How does a small protein grip a helical surface where greasy side chains lie among polar and charged ones? Covering leucine, valine and phenylalanine is generally favorable, but any polar group buried along with them needs a partner to replace the water it loses. That is the problem posed by this site on ZapA, a cell division protein from Eubacteriales. Every structure and change in binding described here is computed from modelled interfaces, and none is measured.

The target sequence is: MPERVTVHINGRDFNIRSEYDEKYVSDIAYYVNKLIKDLLANNPRLDSLMATTLATVNVTDELFKAQKKLSEYENTPINKSAEYMDLNEAYQEALKKIEKLQEELNNKADELVKTKLNTEDLYQQLSRIKEGTSQDSDSKTIKNNNKKNNNNNNVK

The starting binder, a helical miniprotein of 85 residues, is: SEEEAVDALLAGLSPEQREELEKLKKKGNPYEIAGAINFIQLAQRVAEEGDEETQEILQEQFNKLDPDPQEFFREIAKLYIAAQN

Structure prediction before any mutation:
């Protein structure tokens, strides 16, 4: 029983643990790639990071719709197991899509930083994007980073 | 883990705001919360750059969401902004 499946998404290979067969997981990867590709094709101003971010938004909407339907079935006097299993499968599929999109987002963010490392423009843009977090990347406990470092210096 | 990454991005919340985050974790898993944060970060960057065409694209995508995910994104945005201060 293969517990790990390698799929190709947006130019990268991913190794996934799956209770589902290779075809099912490959279909998910195809869906995710098509969603990103369609966003890029329809919106030429988007780069790959932006399109992946928006794909996550779309999959989140699908997940909420699936959760709402599951809740409706749970409140029905008769729980129809086959319909519930189909909806649960749709929920699990959406979860895998969003997991893959989040991995892709992290990878694209890292690539952007590394590609433009040490350029003033890139670091300035990243700093502006993360301006509210201020260098609180100290692992875990964040409270003193938010107040102690340079947060008192608001002249920018 | 994704949950740990989300907690790190939302560090600095008050206990009351942390309680609100715990309620939101029941509505959406850590990947959905991270996705909402990433969207908010993208929207902030696009606004700072003055890229009006991309702002319109982001707004159109947000407007396509059903009311529940829109509310979820708004609540995450409030917590994210609070954590930045």
């Amino acid at each position: 029983m293969p517990e790990r499946v390698t799929v190709h998404i947006n130019g990268r290979d991913f190794n996934i643990r799956s209770e589902y067969d290779e075809k099912y997981v490959s279909d998910i990867a195809y869906y995710v790639n098509k969603l990103i590709k369609d966003l890029l094709a329809n919106n030429p101003r988007l780069d790959s990071l932006m399109a992946t971010t928006l794909a996550t938004v779309n999959v989140t909407d699908e997940l909420f719709k699936a959760q709402k339907k599951l809740s409706e079935y749970e409140n029905t006097p008769i729980n129809k197991s086959a319909e519930y299993m189909d909806l649960n499968e749709a929920y699990q599929e959406a979860l895998k899509k969003i997991e893959k999109l989040q991995e892709e987002l992290n990878n694209k963010a890292d690539e952007l930083v590394k590609t433009k490392l040490n350029t003033e423009d890139l670091y300035q843009q990243l700093s502006r994007i993360k301006e509210g977090t201020s260098q609180d990347s100290d692992s875990k406990t964040i409270k003193n980073n938010n107040k102690k470092n340079n947060n008192n210096n608001n002249v920018k | 883990s994704e949950e740990e990454a989300v907690d790190a991005l939302l560090a600095g919340l008050s206990p009351e705001q942390r309680e609100e985050l715990e309620k939101l974790k029941k509505k959406g898993n850590p990947y959905e919360i991270a996705g909402a944060i990433n969207f908010i970060q993208l929207a902030q960057r696009v606004a700072e750059e003055g890229d009006e065409e991309t702002q319109e694209i982001l707004q159109e995508q947000f407007n396509k969401l059903d009311p529940d995910p829109q509310e979820f994104f708004r609540e995450i945005a409030k917590l994210y902004i609070a954590a930045q201060n």

Each variant is made from the running best, initially this starting design, and compared with it.

Is there any binding benefit from Y31F+E32P+E49R+D51Y?

Result: None. It is a large predicted liability, and the model cannot place the variant reliably. In the starting binder's third helix, Tyr31 rests against target Ile98, Glu99 and Gln102, Glu32 meets target Thr60, Leu63 and Ile98, and Glu49 has no lasting contact. Binder Asp51, in a loop, forms a salt bridge with target Arg45. Proline may distort the helix and tyrosine cannot keep that bridge, but the four effects cannot be separated.

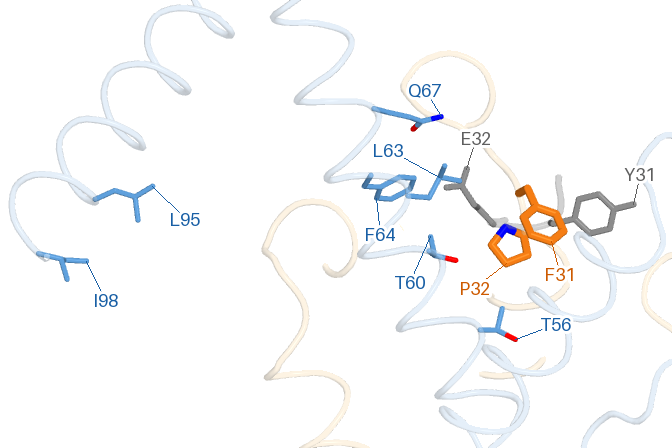
Y31F and E32P near target Thr60, Leu63 and Ile98, with old side chains gray, new ones orange and target residues blue. Throughout, dashed lines are the polar contacts of just the one model drawn; only those that persist from model to model count as bonds in the text.

Does the E53H+N85D variant still hold onto the target as well as before?

Result: No, it is predicted to hold on less well, and its position on the target is uncertain. Binder Glu53, in the fourth helix, lies against target Arg45 and pairs with its charge, which a mostly neutral histidine would not do. Binder Asn85, at the chain's end, has no regular contact, though its substitution may also contribute.

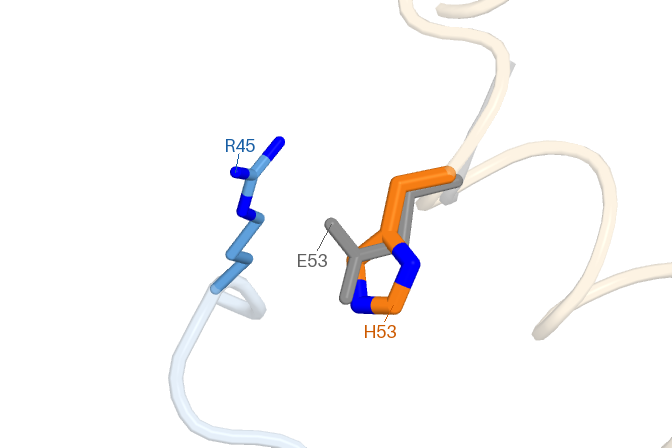
E53H beside target Arg45.

Should the I57H variant bind the target worse than the running best?

Result: Yes, far worse by prediction, with no dependable binding arrangement. Binder Ile57, in the fourth helix, nestles against target Asn43 and Leu46. A flat, polar imidazole is probably a poor replacement for a branched hydrocarbon there.

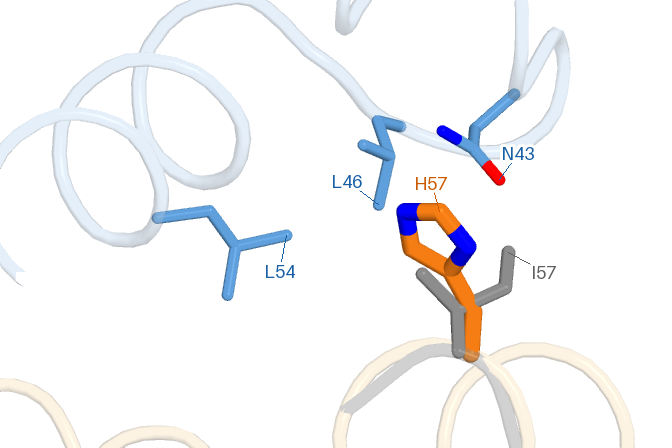
I57H near target Asn43, Leu46 and Leu54, with the variant laid onto the earlier design's pose.

What does I57W+Q84D do to affinity for the target?

Result: It lowers predicted affinity sharply, again leaving the placement unresolved. Binder Gln84, in the fifth helix, makes no consistent contact, so suspicion falls on the binder's Trp57. Tryptophan is hydrophobic but much bulkier than isoleucine. Together with the histidine result, this suggests that the space by target Asn43 and Leu46 suits a compact aliphatic group better than a ring.

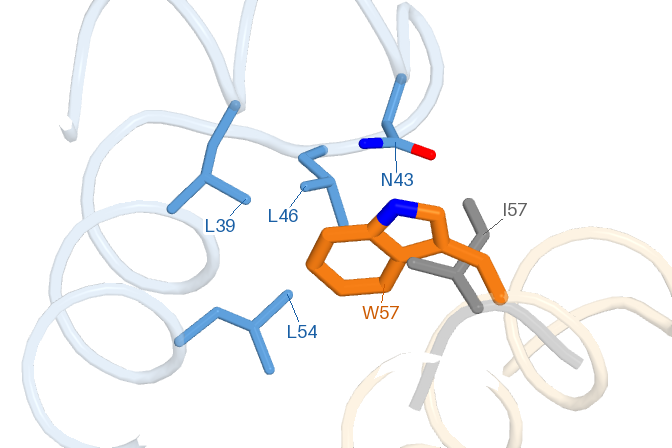
I57W near target Leu39, Asn43, Leu46 and Leu54, with the variant laid onto the earlier design's pose.

Relative to the running best, is E2Y+Q61M a tighter or a looser binder?

Result: Much looser, the model predicts, and it finds no trustworthy fit. Binder Glu2, in the first helix, only grazes target Gln102 and Asn106, while binder Gln61, in the fourth, leans on target Leu54. Methionine would seem a reasonable neighbor for leucine, so these contacts do not explain the loss.

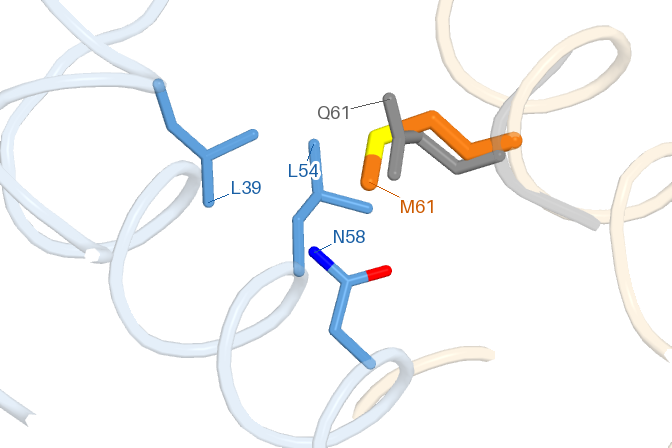
Q61M near target Leu39, Leu54 and Asn58.

Does T54I+D68E bring any binding benefit?

Result: Yes, a predicted benefit, and this variant becomes the running best. Binder Thr54, in the fourth helix, only brushes target Arg45, Leu46 and Met50, whereas isoleucine settles against Arg45 and Met50. In the binder's fifth helix, Glu68 lies against target Phe64, which the shorter aspartate scarcely reaches. Both substitutions plausibly fill gaps with extra carbon, but the binder also shifts on the target, and neither can take sole credit.

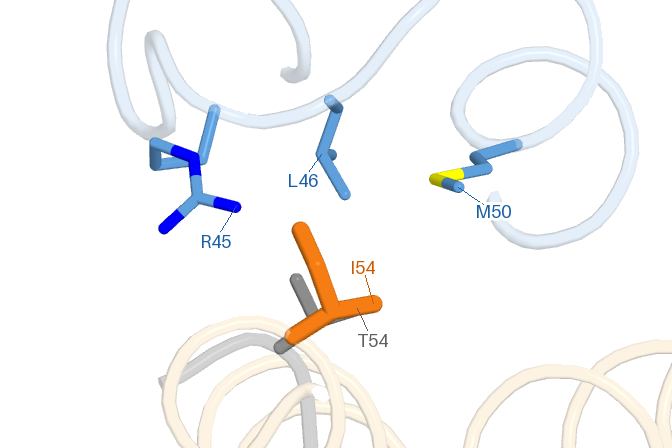
T54I beside target Arg45, Leu46 and Met50.

With D66F, does the binder hold on as well as before?

Result: No, its predicted hold is far weaker, with no reliable docking. Binder Asp66 sits in the loop before the fifth helix and makes a backbone hydrogen bond with target Asp61, despite their like charges. Phenylalanine removes that repulsion, but a large ring may crowd this polar spot or disturb the loop.

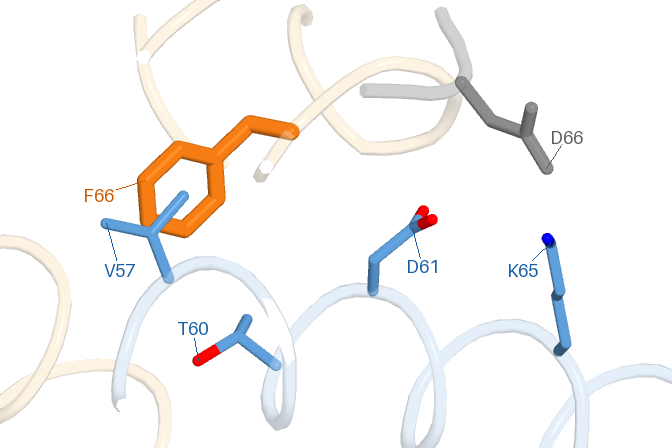
D66F near target Val57, Thr60, Asp61 and Lys65, with the variant laid onto the earlier design's pose.

Should we expect E32M to bind worse than the running best?

Result: No, it should bind better by prediction, and it is carried forward. Like the glutamate, binder Met32 touches target Thr60 and Leu63, but it trades Ile98 for Phe64. Binder Lys27 also gains a backbone hydrogen bond with target Gln67. The likely advantage is that a flexible, helix-compatible hydrophobe covers this greasy patch without burying a charge.

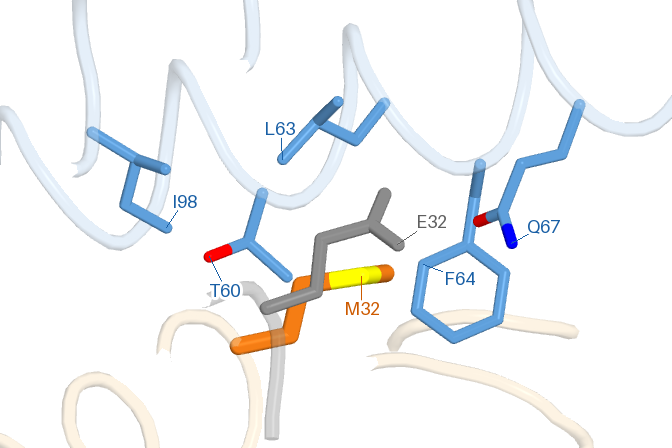
E32M among target Thr60, Leu63, Phe64, Gln67 and Ile98.

How does Y31R+L42S affect affinity?

Result: It lowers predicted affinity greatly, and the model settles on no clear complex. In the running best, Tyr31 covers target Ile98 and Glu99, and Leu42, further along the same helix, covers target Met50 and Thr53. Small, polar serine would leave much of that methionine uncovered, a plausible cost, although this pair alone cannot tell us which substitution matters.

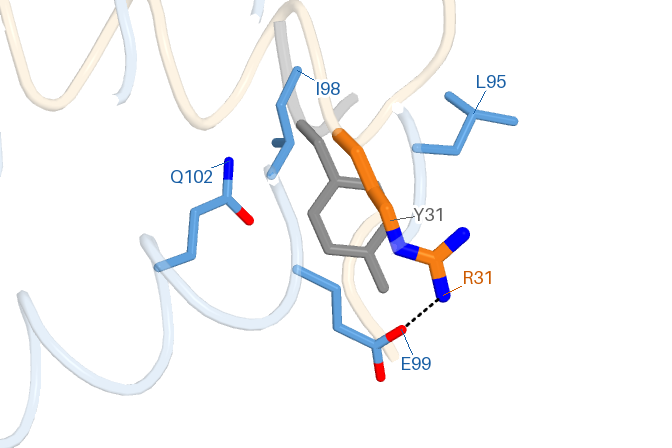
Y31R near target Leu95, Ile98, Glu99 and Gln102.

Is the K27V+G35S variant tighter or looser than the running best?

Result: Tighter in the prediction, and both substitutions are kept. Binder Val27, in the second helix, retains the backbone bond with target Gln67 and adds contact with target Phe64. In the third helix, binder Gly35 hardly meets target Thr56 and Gln102. Serine there fits against target Thr56 and hydrogen-bonds with Thr56, Thr60 and the backbone of Thr56 and Val57. Binder Asp66 also gains a salt bridge with target Lys65. A hydroxyl among threonines and a hydrocarbon beside a ring both make chemical sense, and either may drive the gain.

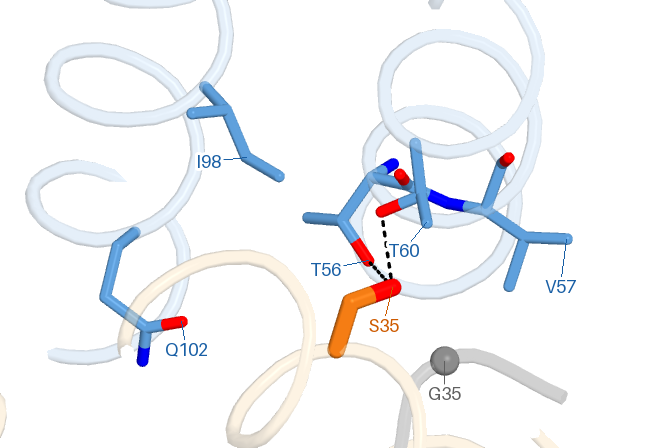
G35S near target Thr56, Val57 and Thr60.

Is any binding benefit to be had from F62E+F72V?

Result: None. The predicted penalty is large. Binder Phe72, in the fifth helix, rests on target Phe64, a contact that valine loses. Binder position 62, in the fourth helix, stays off the target with either residue, though glutamate might unsettle the fold. The binder shifts: its Val27 leaves target Phe64 and Gln67, and its Met32 leaves Leu63. New contacts from binder Asn29, Tyr31 and Ser35 to target Gln67, Leu95 and Thr60, respectively, apparently do not compensate.

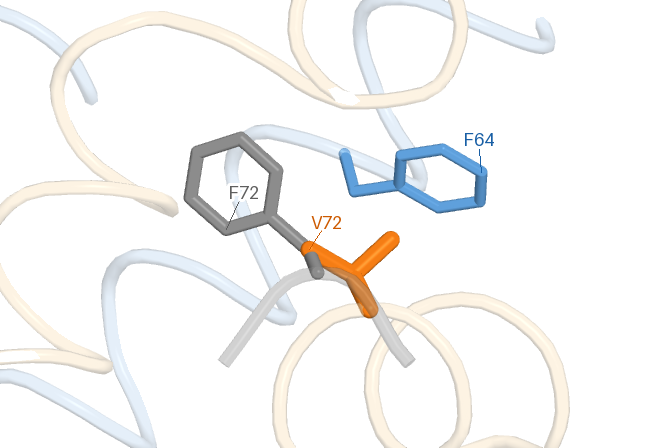
F72V beside target Phe64.

Does Y31R+S35N keep hold of the target as well as the running best does?

Result: Yes, about as well by prediction, so the running best stays. Binder Arg31 keeps target Ile98 and exchanges Glu99 for Gln102, with which it makes a backbone hydrogen bond. Binder Asn35 still touches target Thr56 and bonds with Thr60 and now Gln102, but gives up serine's bonds with Thr56 and Val57. The links from binder Asn38 to target Gln102 and binder Asp66 to target Lys65 disappear. Gains and losses may cancel. Arginine is evidently tolerable here, which points toward L42S in the earlier pair.

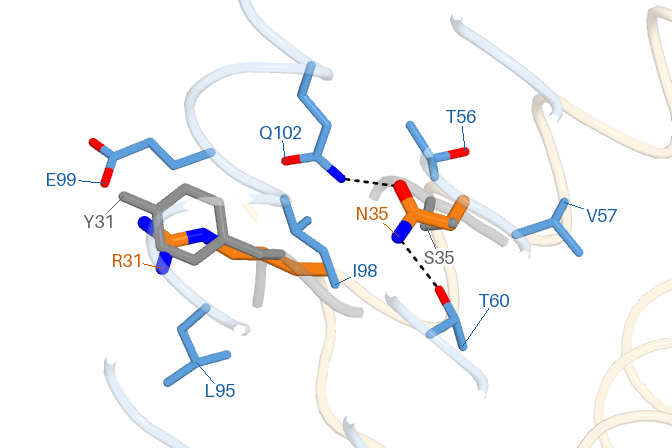
S35N and Y31R near target Thr56, Thr60, Ile98 and Gln102.

Ought V27P+I40Q to bind worse than the running best?

Result: No, predicted binding is about the same, and neither substitution is kept. Binder Pro27 loses valine's contact with target Phe64 but makes backbone hydrogen bonds with target Gln67 and now Tyr91, perhaps an even trade. Binder position 40, in the third helix, engages the target with neither side chain.

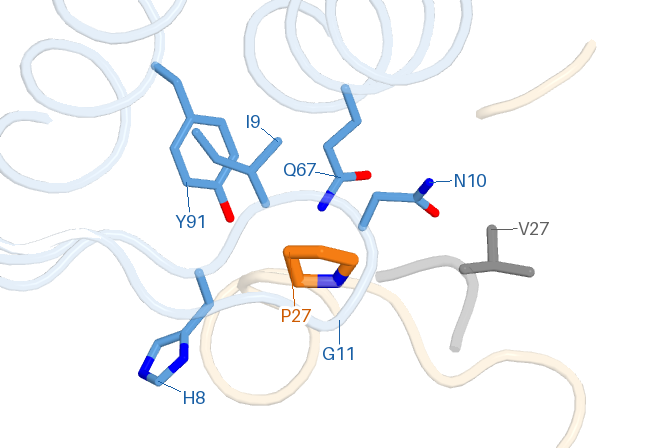
V27P near target Gln67 and Tyr91, with the old binder laid onto the new pose.

What happens to affinity with Y31R+N38S+D66G+P69A?

Result: Predicted affinity rises, and all four substitutions pass into the running best. Binder Arg31 keeps tyrosine's contacts with target Ile98 and Glu99 and adds a backbone hydrogen bond with Gln102. In the same helix, Ser38 gives up asparagine's bond with target Gln102 and only skims Thr53 and Leu105. Binder Gly66 preserves the backbone bond with target Asp61, shedding both the repulsion from it and the salt bridge with target Lys65. Binder Ala69, in the fifth helix, meets target Asp61 and Phe64 as proline does. Relieving repulsion without adding phenylalanine's bulk may help, but no substitution is isolated.

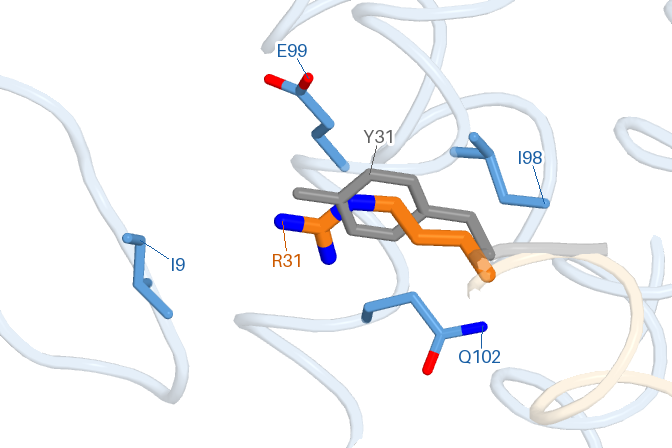
Y31R near target Ile98, Glu99 and Gln102.

Compared with the running best, does E53Q bind more tightly or more loosely?

Result: Neither. Predicted affinity roughly matches, and the glutamate stays. Binder Gln53 still lies along target Arg45, with a hydrogen bond replacing the salt bridge. The negative charge therefore seems dispensable when the side chain keeps a similar shape and can accept a hydrogen bond, a role histidine may fill less well.

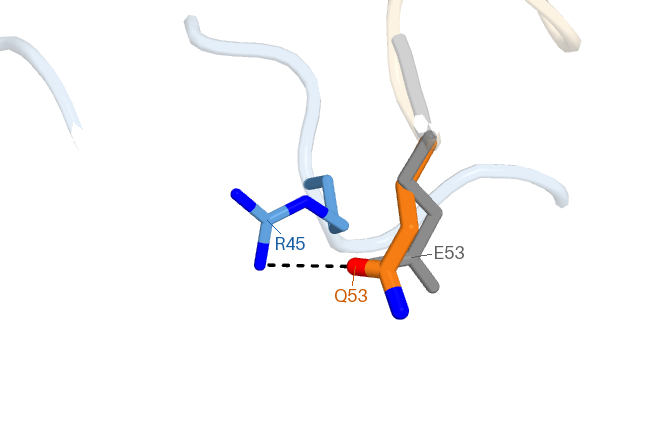
E53Q beside target Arg45, with the old binder laid onto the new pose.

Does binding benefit from N29D+L65M?

Result: No, the pair is a predicted liability. Both positions lie in binder loops. Asp29 presses against target Leu95, which asparagine only grazes, and Met65 keeps leucine's contacts with target Val57 and Asp61. Binder Arg31 also reaches target Leu95, while binder Ser35 loses its bond with the backbone of target Val57. That loss, or a carboxylate beside a leucine, could account for the decline.

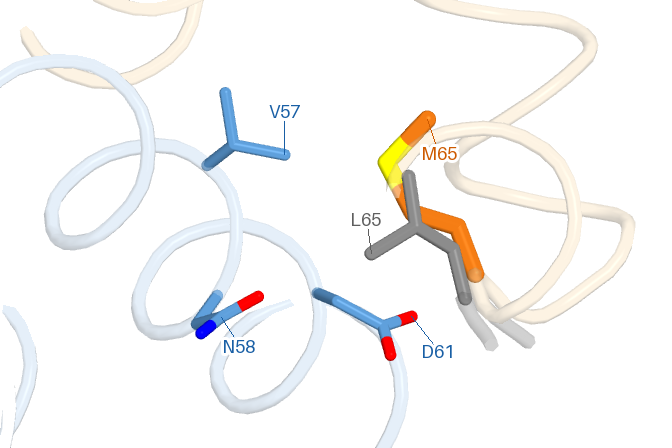
L65M near target Val57, Asn58 and Asp61.

Does the L42A+E53R variant hold onto the target as well as before?

Result: No, its predicted grip is weaker. Binder Ala42 still touches target Met50 but no longer Thr53, and binder Arg53 sets a positive charge beside target Arg45 in place of a salt bridge. Binder Leu58 gains target Met50, but binder Ile54 loses it, and binder Ser35 loses its close fit with target Thr56 and its bond with Val57. Reduced coverage and repulsion could both contribute.

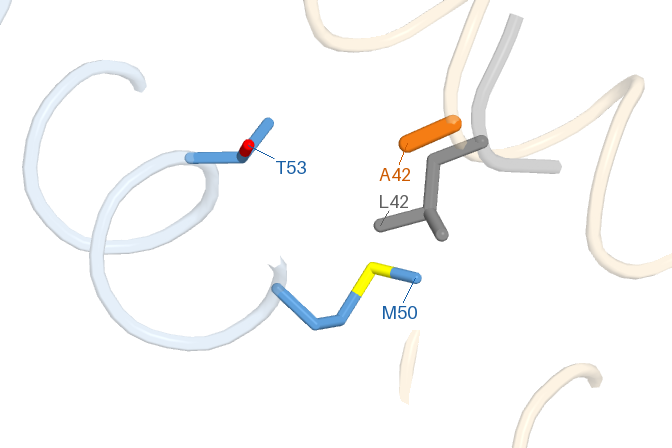
L42A beside target Met50 and Thr53.

The best design overall carries K27V+Y31R+E32M+G35S+N38S+T54I+D66G+D68E+P69A. It is predicted to bind far better than the start, with a confidently modelled interface.

Its sequence is: SEEEAVDALLAGLSPEQREELEKLKKVGNPRMIASAISFIQLAQRVAEEGDEEIQEILQEQFNKLGPEAQEFFREIAKLYIAAQN

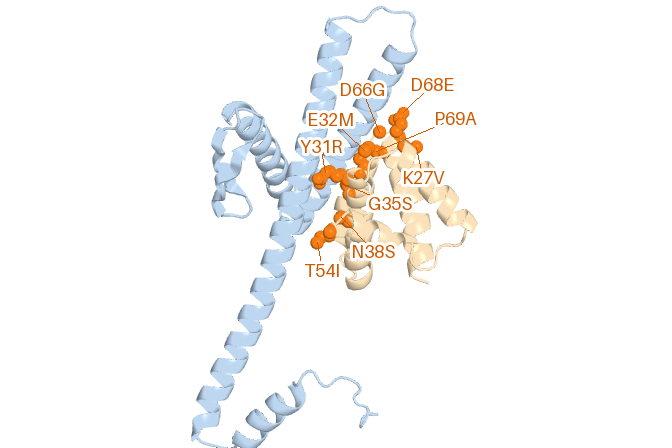
The whole final complex, with the target pale blue, the binder pale orange and side chains that differ from the start as orange spheres.

What, then, does this target want from a binder? The predictions favor nonpolar cover along its helical face. Binder Val27, Met32, Ala69 and Phe72 gather around target Phe64, joined by binder Glu68, which also forms a salt bridge with target Lys68. Binder Leu42 and Ile54 cover target Met50, and binder Ile57 fits by target Asn43 and Leu46. Binder Phe39, Leu58 and Phe73 cover target Leu54 and Val57, though these three are never varied.

At the polar spots, the predictions favor a small hydrogen-bonding side chain at binder position 35, facing target Thr56 and Thr60, and glutamate or glutamine at binder position 53, alongside binder Asp51, facing target Arg45. Binder position 31 accepts tyrosine or arginine over target Ile98, and glycine suits the loop beside target Asp61.

They disfavor rings at binder positions 57 and 66. Less certainly, because these substitutions come with others, they also disfavor proline at binder position 32, smaller side chains at 42 and 72, and a positive charge facing target Arg45.